# Side-chain substitutions in a minibinder against a molybdenum cofactor carrier

The target was a molybdenum cofactor carrier from Pseudomonadota, possibly a single domain of the full protein.

Target sequence: MDDVFVPGPGFKLVAGGQTGADRAALDWAIGQGVPHGGWCPRGRKTEDGVLPDRYLLQETPTAAYLQRTEWNVRDSDATLIFTLDDRLDGGSKRTGAFADSLGKPWLHVRPGVHPKYVARFLARHGVGTLNVAGKRESSAPGIGELVRQVLSQALRPGPGAGQS

Starting binder, 68 residues: DEDDESEEEMEEFFAILVAIGARRFAGSRRAFLRYLARILIRLLRSGSPHQRRNIRIFLRVVRRYLAQ

Predicted complex (target, then binder):
């Protein structure tokens, strides 16, 4: 229990659809049979083009990246913020500020964070809808691999999570 | 997940924060002002190379909101 989080039947992973942390989390969820979703900007824009339809994200009313970021924090129980750097900056820091303002828990995940601390965070907050945020791939090459590694090691989806 | 700290980005960010607080504390002007003060204190303590600019932008957004 303390070292691995087992999602409940209603567990869902949400993200903003951008390359890097967002996309890796969505791809991980799809590959695990975990329900996924989230908000993306109007036009489904990302740095590598229009987000493919297999990602079941809804569009916010505007094309602003910050609007979809706020809405993903608002509409989740908790947020994991992935970076390759030791400290939050730029958009990642703003995501944490949205979470603080909305009264939502969040955890900064960087290389070297043991996945058991992620699992304990998720269990402590009883997370049913998990938001994943972090750097885009162009800004942090390798961020997607960190996300996949941590989620795979921290979460063990039960038969019900992927079987509905 | 965006890294831009342009003045336009910061203004949009603060506008969203003010809107969050306005909804969250709609029943109490005192609670809303305390929320805004907490944001200002964080900006004052941030150590950012853009600290003064960000404070000016935040105060401009707050003044615009309160003038409505």
């Amino acid at each position: 229990m303390d070292d691995v989080f087992v999602p409940g039947p209603g567990f869902k992973l949400v993200a903003g659809g951008q390359t890097g942390a967002d996309r890796a989390a969505l791809d991980w969820a799809i590959g695990q049979g975990v329900p996924h979703g989230g908000w993306c900007p109007r036009g489904r824009k990302t740095e590598d083009g229009v987000l493919p339809d297999r990602y079941l994200l809804q569009e916010t009313p505007t094309a602003a990246y910050l609007q979809r970021t706020e809405w993903n924090v608002r509409d989740s129980d908790a947020t994991l913020i992935f970076t390759l750097d030791d400290r939050l900056d730029g958009g990642s820091k703003r995501t944490g500020a949205f979470a603080d303002s909305l009264g939502k828990p969040w955890l900064h995940v960087r290389p070297g964070v043991h996945p058991k601390y992620v699992a304990r965070f998720l269990a402590r907050h009883g997370v049913g809808t998990l938001n994943v945020a972090g750097k885009r791939e162009s800004s942090a090459p390798g961020i997607g691999e960190l996300v996949r590694q941590v989620l795979s090691q921290a979460l063990r989806p039960g038969p019900g999570a992927g079987q509905s | 997940d965006e890294d831009d700290e342009s003045e336009e980005e910061m203004e949009e960010f603060f506008a969203i924060l003010v809107a969050i607080g306005a909804r969250r504390f709609a029943g109490s002007r005192r609670a809303f002002l305390r929320y805004l003060a907490r944001i200002l204190i964080r900006l004052l303590r941030s150590g950012s190379p853009h600290q003064r600019r960000n404070i000016r932008i935040f105060l401009r957004v707050v003044r615009r909101y309160l003038a409505q």

The site lay mainly on target helices, with nonpolar L66, A97, F98 and L102 alongside polar E70, R94, D100 and S101. The binder faced it with an acidic N-terminal loop and its first two helices. All structures and binding outcomes here were computed, not measured. Each variant was built on the current lead, initially the starting binder, and compared with it.

## 1. R34->A

The R34->A change seemed to do nothing to predicted binding. Neither arginine nor alanine at this position in the binder's second helix made lasting contact with the target, which probably explains the tolerance. The substitution was not kept.

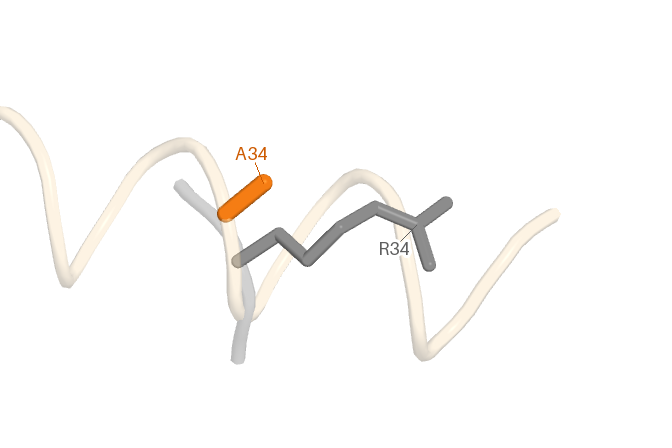
R34->A, with no target residue near enough to draw; close-ups show the old side chain in gray, the new in orange and target residues in blue. Throughout, dashed lines are the polar contacts of just the one model drawn; a bond that most other predictions lack is treated as absent in the text.

## 2. E2->L and I16->T

Predicted binding after E2->L and I16->T was sharply reduced. The binder's loop lost a backbone hydrogen bond to target R94, and L2 only grazed target K93. In the first helix, I16 had rested against target L66, E70 and F98, whereas the smaller, polar threonine missed L66. The pose shifted, bringing binder I20 against F98. Either substitution could have been responsible, and both were dropped.

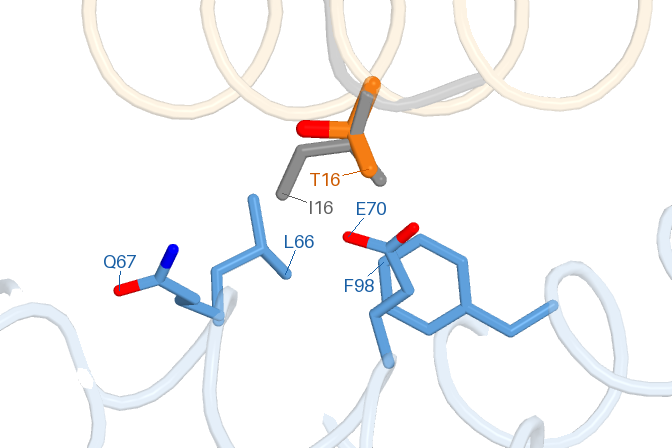
I16->T with target L66, Q67, E70 and F98.

## 3. D3->A

For the D3->A variant, we expected binding on par with the current lead's. This loop aspartate only brushed target G90 and R94, so alanine, which made no consistent contact, apparently gave up little. The lead kept D3.

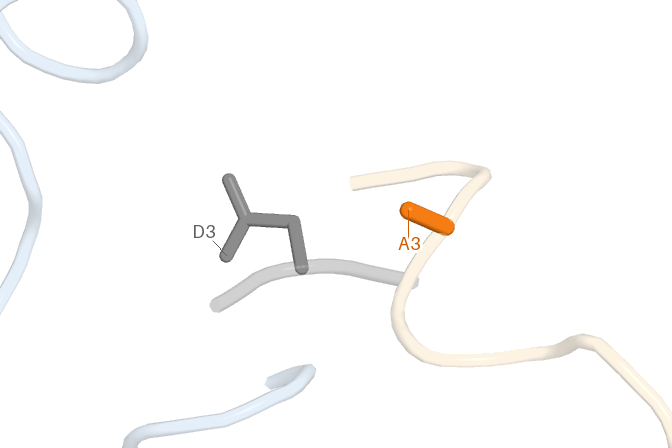
D3->A, with the old binder laid onto the new pose and no target residue in drawing range.

## 4. I16->V

The I16->V change seemed to hurt predicted binding badly. Valine, one carbon shorter, still met target E70 and F98 but no longer reached L66. New contacts from binder E5 to target R94 and binder F13 to L66 did not compensate. This suggested that a nonpolar side chain was not enough without isoleucine's reach, and I16 stayed.

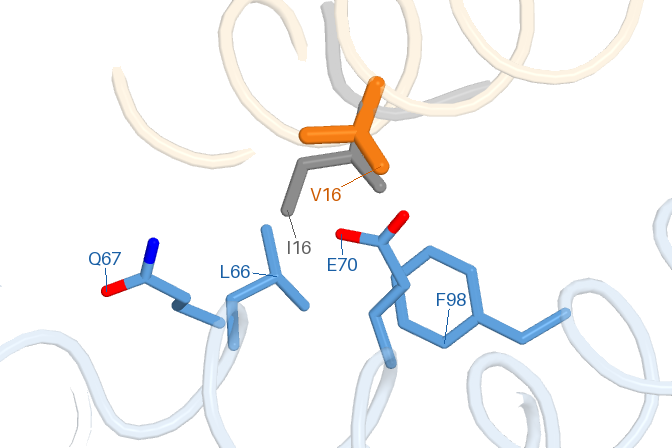
I16->V with target L66, Q67, E70 and F98.

## 5. D4->N and L17->V

Modelled binding after D4->N and L17->V fell steeply. Loop residue 4 kept its backbone hydrogen bond to target R94, and residue 17 in the first helix still touched target F98, so the contacts did not explain the drop. The lost negative charge or valine's smaller size and poorer helix propensity may have mattered. Neither substitution was kept.

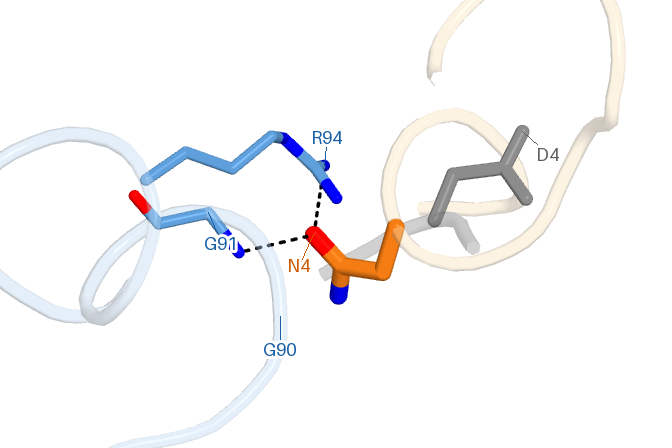
D4->N with target G90, G91 and R94.

## 6. F13->M

For the F13->M variant, we expected much weaker binding than the current lead's. The phenylalanine in the first helix had lain against target R94, A97 and F98; with methionine, the binder could not be placed reliably. A flexible chain probably could not replace the broad, rigid ring on this patch. F13 was retained.

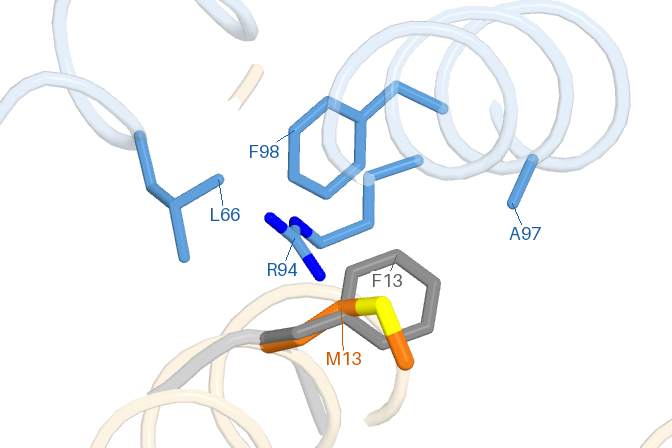
F13->M with target L66, R94, A97 and F98.

## 7. D3->Q and I20->V

Together, D3->Q and I20->V seemed to hurt predicted binding greatly. Q3 made only glancing contact with target R94 and K135, while V20 in the first helix kept isoleucine's partners, target E70, S101 and L102. Since alanine had been tolerated at position 3, looser packing at 20 was a plausible but untested cause. The pair was discarded.

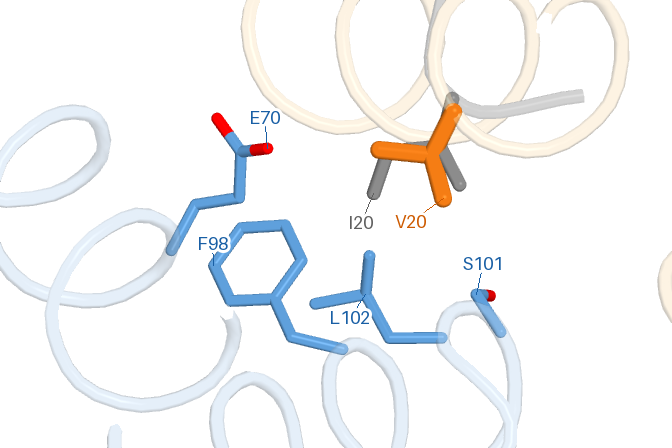
I20->V with target E70, F98, S101 and L102.

## 8. I16->Y

Computed binding after I16->Y was far weaker. Tyrosine met target P61 and T62 instead of L66, E70 and F98, and the pose moved. Binder E12 left target L66 and binder F13 left target R94 and A97, while binder E5 gained hydrogen bonds to the target backbone at Y65 and L66. The ring was probably too bulky for isoleucine's space, and the lead was unchanged.

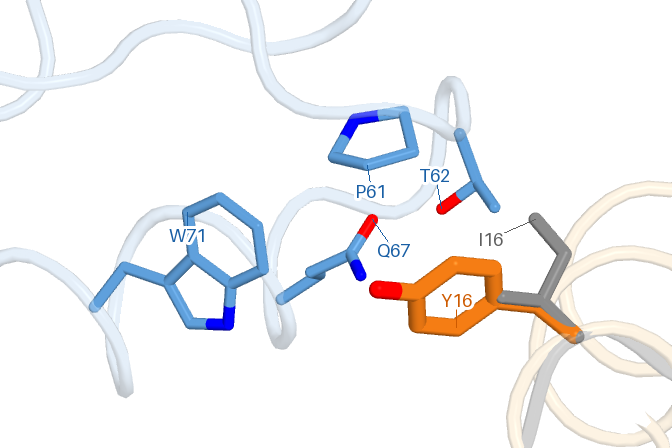
I16->Y, with the old binder laid onto the new pose, and target P61, T62, Q67 and W71.

## 9. I20->L and R23->K

For the variant with I20->L and R23->K, we expected weaker binding than the current lead's. Leucine preserved the contacts with target E70, S101 and L102, but the shorter lysine, a helical turn away, lost arginine's salt bridge to E70. That loss may have been the cost, though leucine's different shape could have contributed. Neither was carried forward.

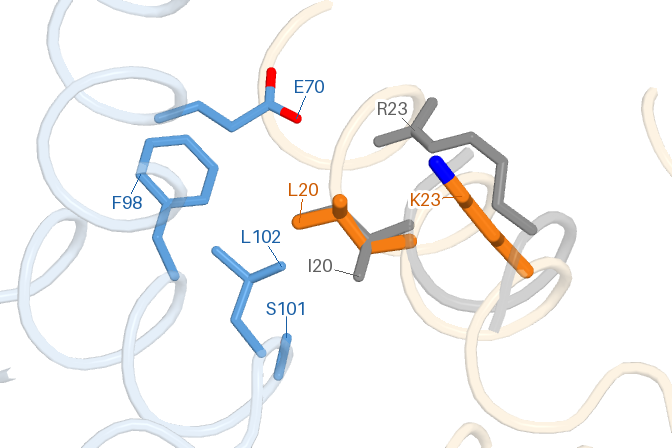
I20->L and R23->K with target E70, F98, S101 and L102.

## 10. I20->T and R24->L

The I20->T and R24->L changes seemed very harmful to predicted binding, and no trustworthy pose emerged. Threonine put a hydroxyl where isoleucine had met target L102, and leucine could not replace the hydrogen bond from binder R24 to the backbone of target S101. Their effects could not be separated, and both were dropped.

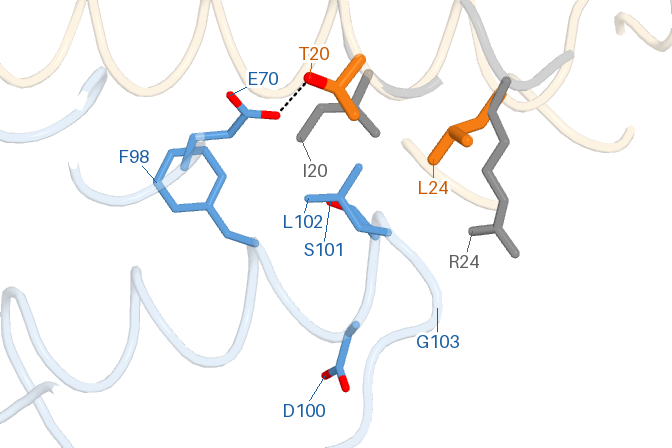
I20->T and R24->L with target E70, F98, D100, S101, L102 and G103.

## 11. E5->D and Y35->K

Predicted binding after E5->D and Y35->K was greatly reduced. In the loop, D5 formed a salt bridge with target R94, which E5 had only skimmed. In the second helix, lysine lost both the hydrogen bond and the packing that tyrosine had made with target S101. Losing the tyrosine seemed the likelier cause, and neither substitution was kept.

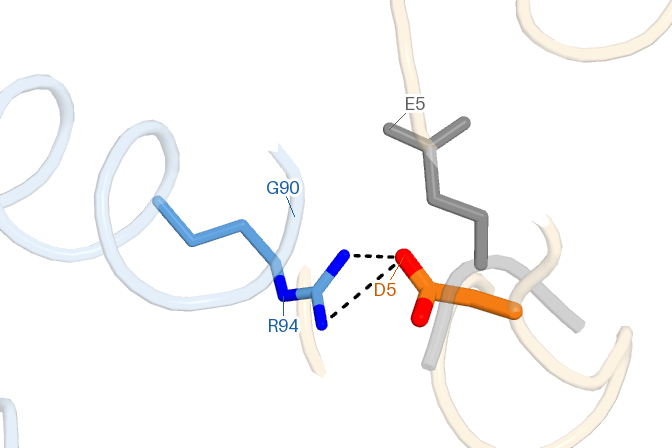
E5->D with target G90 and R94.

## 12. D3->W

For the D3->W variant, we expected binding weaker than the current lead's. Tryptophan found no stable partner in place of aspartate's faint contacts with target G90 and R94. Because alanine had been tolerated, bulk was a likelier problem than lost charge. D3 remained.

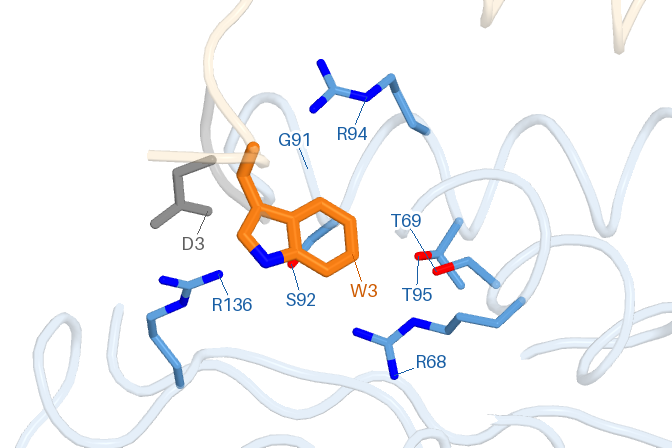
D3->W with target R68, G91, S92, R94 and R136 among the residues drawn.

## 13. A19->R and Q51->A

The A19->R and Q51->A changes seemed to help predicted binding. Alanine 19 in the first helix had made no lasting contact, but arginine reached target E70 and took over the salt bridge from binder R23. Position 51 in the third helix stayed off the interface. Better charge pairing may have helped, although neither substitution was tested alone. This variant became the current lead.

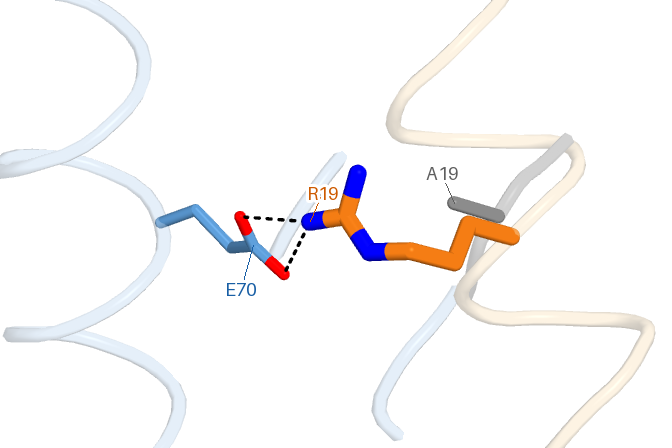
A19->R with target E70.

## 14. S48->D

Modelled binding after S48->D improved. Neither serine nor aspartate in this binder loop engaged the target, so the effect appeared indirect. At the N-terminus, binder D1 gained contact with target G91 and a hydrogen bond to S92, and binder D3 no longer sat near the like-charged target D89. How the substitution caused this was unclear. It joined the lead.

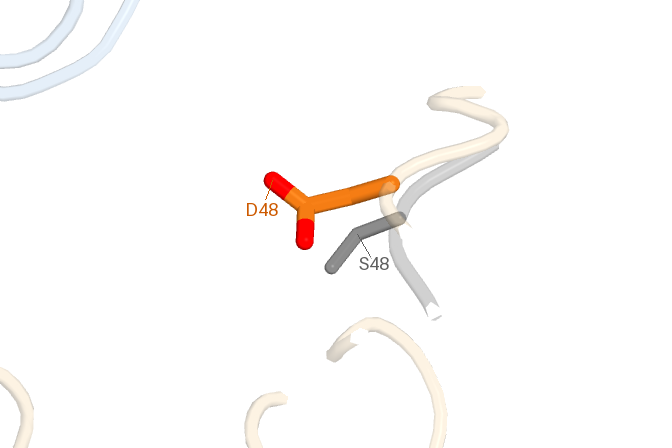
S48->D, with no target residue near enough to draw.

## 15. D3->W and S46->L

For the variant with D3->W and S46->L, we expected far weaker binding than the current lead's. By now, binder D3 hydrogen-bonded to the backbone of target G91 and paired with K135. Tryptophan traded these for contact with target K93, and binder D1 lost G91 and S92. Loop position 46 only grazed K93 either way. The earlier D3->W result pointed toward tryptophan, and both substitutions were dropped.

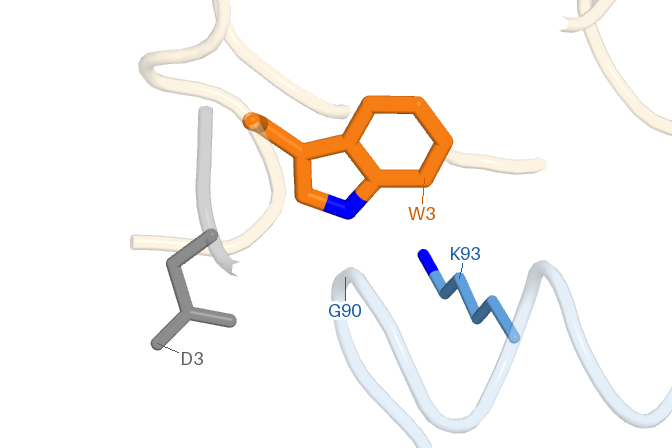
D3->W, with the old binder laid onto the new pose, and target G90 and K93.

## 16. E2->D

The E2->D change seemed to hurt predicted binding. In the lead, E2 formed salt bridges with target R68 and R136, hydrogen-bonded to Q18, lay against Y65, and used its backbone to bond with G91 and R94. Aspartate kept only the R68 bridge, and binder D1 lost target G91 and S92. With the charge unchanged, glutamate's extra length appeared to matter, and E2 stayed.

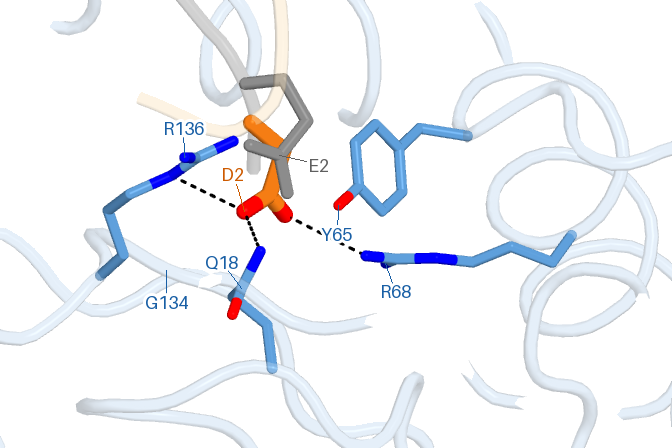
E2->D with target Q18, Y65, R68, G134 and R136.

## 17. E9->H

Computed binding after E9->H was stronger. Both residues, early in the first helix, leaned on target L66, where a largely neutral ring may fit better than a carboxylate. Binder D1 also exchanged its contacts with target G91 and S92 for a salt bridge to R136, so the gain may have been partly indirect. H9 entered the lead.

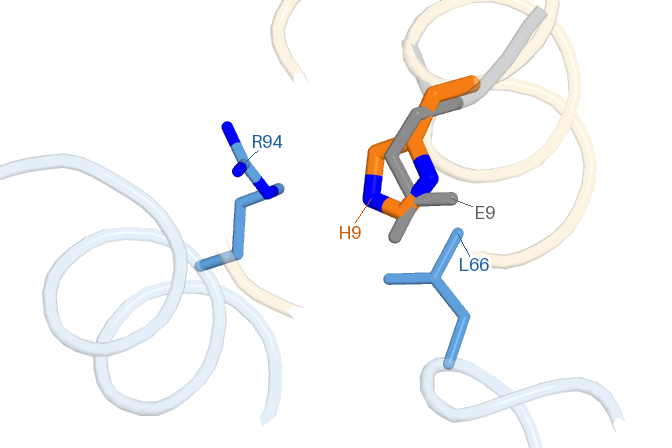
E9->H with target L66 and R94.

## 18. I16->H and Y35->T

For the variant with I16->H and Y35->T, we expected weaker binding than the current lead's. Histidine hydrogen-bonded to target E70 but gave up L66 and F98, while threonine lost the hydrogen bond to target S101. Binder D1 moved from target R136 to A64 and Y65, and binder E2 lost its bonds to target Q18 and G91. The new polar contacts apparently did not repay these losses, and the pair was discarded.

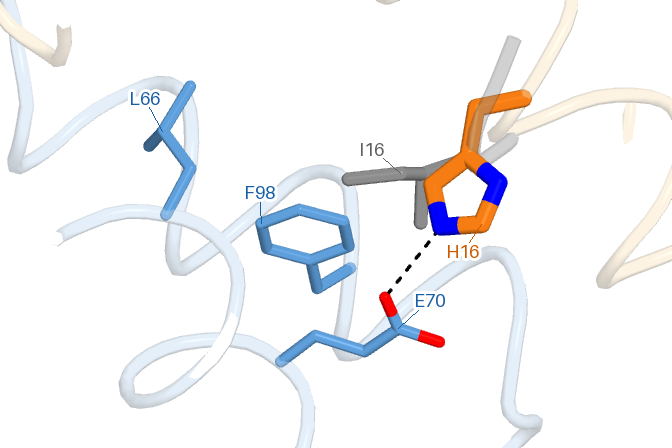
I16->H with target L66, E70 and F98.

## 19. F13->D and L17->Y

The F13->D and L17->Y changes seemed to hurt predicted binding severely, leaving no dependable pose. Aspartate put a charge where the ring had covered target L66, R94, A97 and F98, and tyrosine added bulk where leucine had met F98. Given the methionine result, losing F13 might have been enough. Neither substitution was kept.

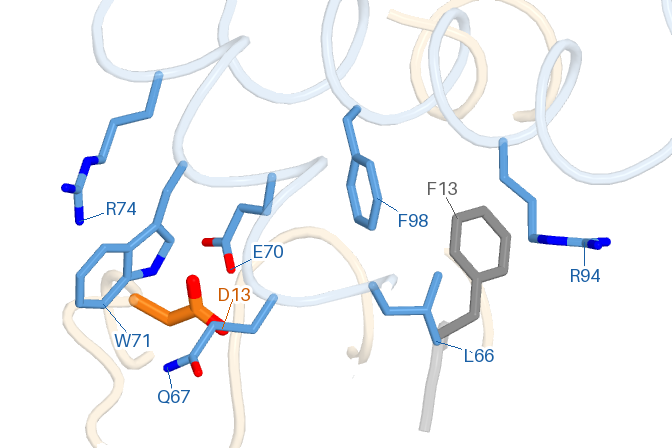
F13->D, with the variant laid onto the earlier design's pose, and target L66, R94 and F98 among the residues drawn.

## The final design and what the target favored

The best design was variant 17, carrying E9->H, A19->R, S48->D and Q51->A. Its interface was modelled with confidence, and its predicted binding was far stronger than the starting binder's.

Final sequence: DEDDESEEHMEEFFAILVRIGARRFAGSRRAFLRYLARILIRLLRSGDPHARRNIRIFLRVVRRYLAQ

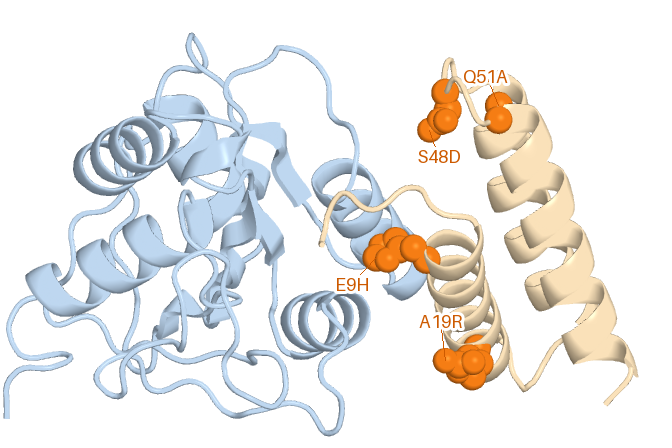
The final complex, with the target in pale blue, the binder in pale orange and side chains that differ from the start as orange spheres.

The predictions favored a closely fitted nonpolar face on the binder's first helix: an aromatic ring at 13 over target L66, R94, A97 and F98, and isoleucine at 16 spanning L66, E70 and F98. Every replacement at 16 lost L66 and appeared in a variant predicted to bind less well. Binder L17 against target F98, I20 against L102, and R24 and Y35 hydrogen-bonding to S101 also looked worth keeping, though they were changed only in pairs.

Around that core, the predictions favored an acidic N-terminal loop facing target R68, R94, K135 and R136, particularly a full-length glutamate at 2, and histidine at 9 beside target L66. Arginine at 19 and alanine at 51 helped as a pair, though the salt bridge from R19 to target E70 was not evident in the final model; aspartate at 48 helped without touching the target. They disfavored shrinking, enlarging or adding polarity to the core side chains, shortening E2, and placing tryptophan at position 3.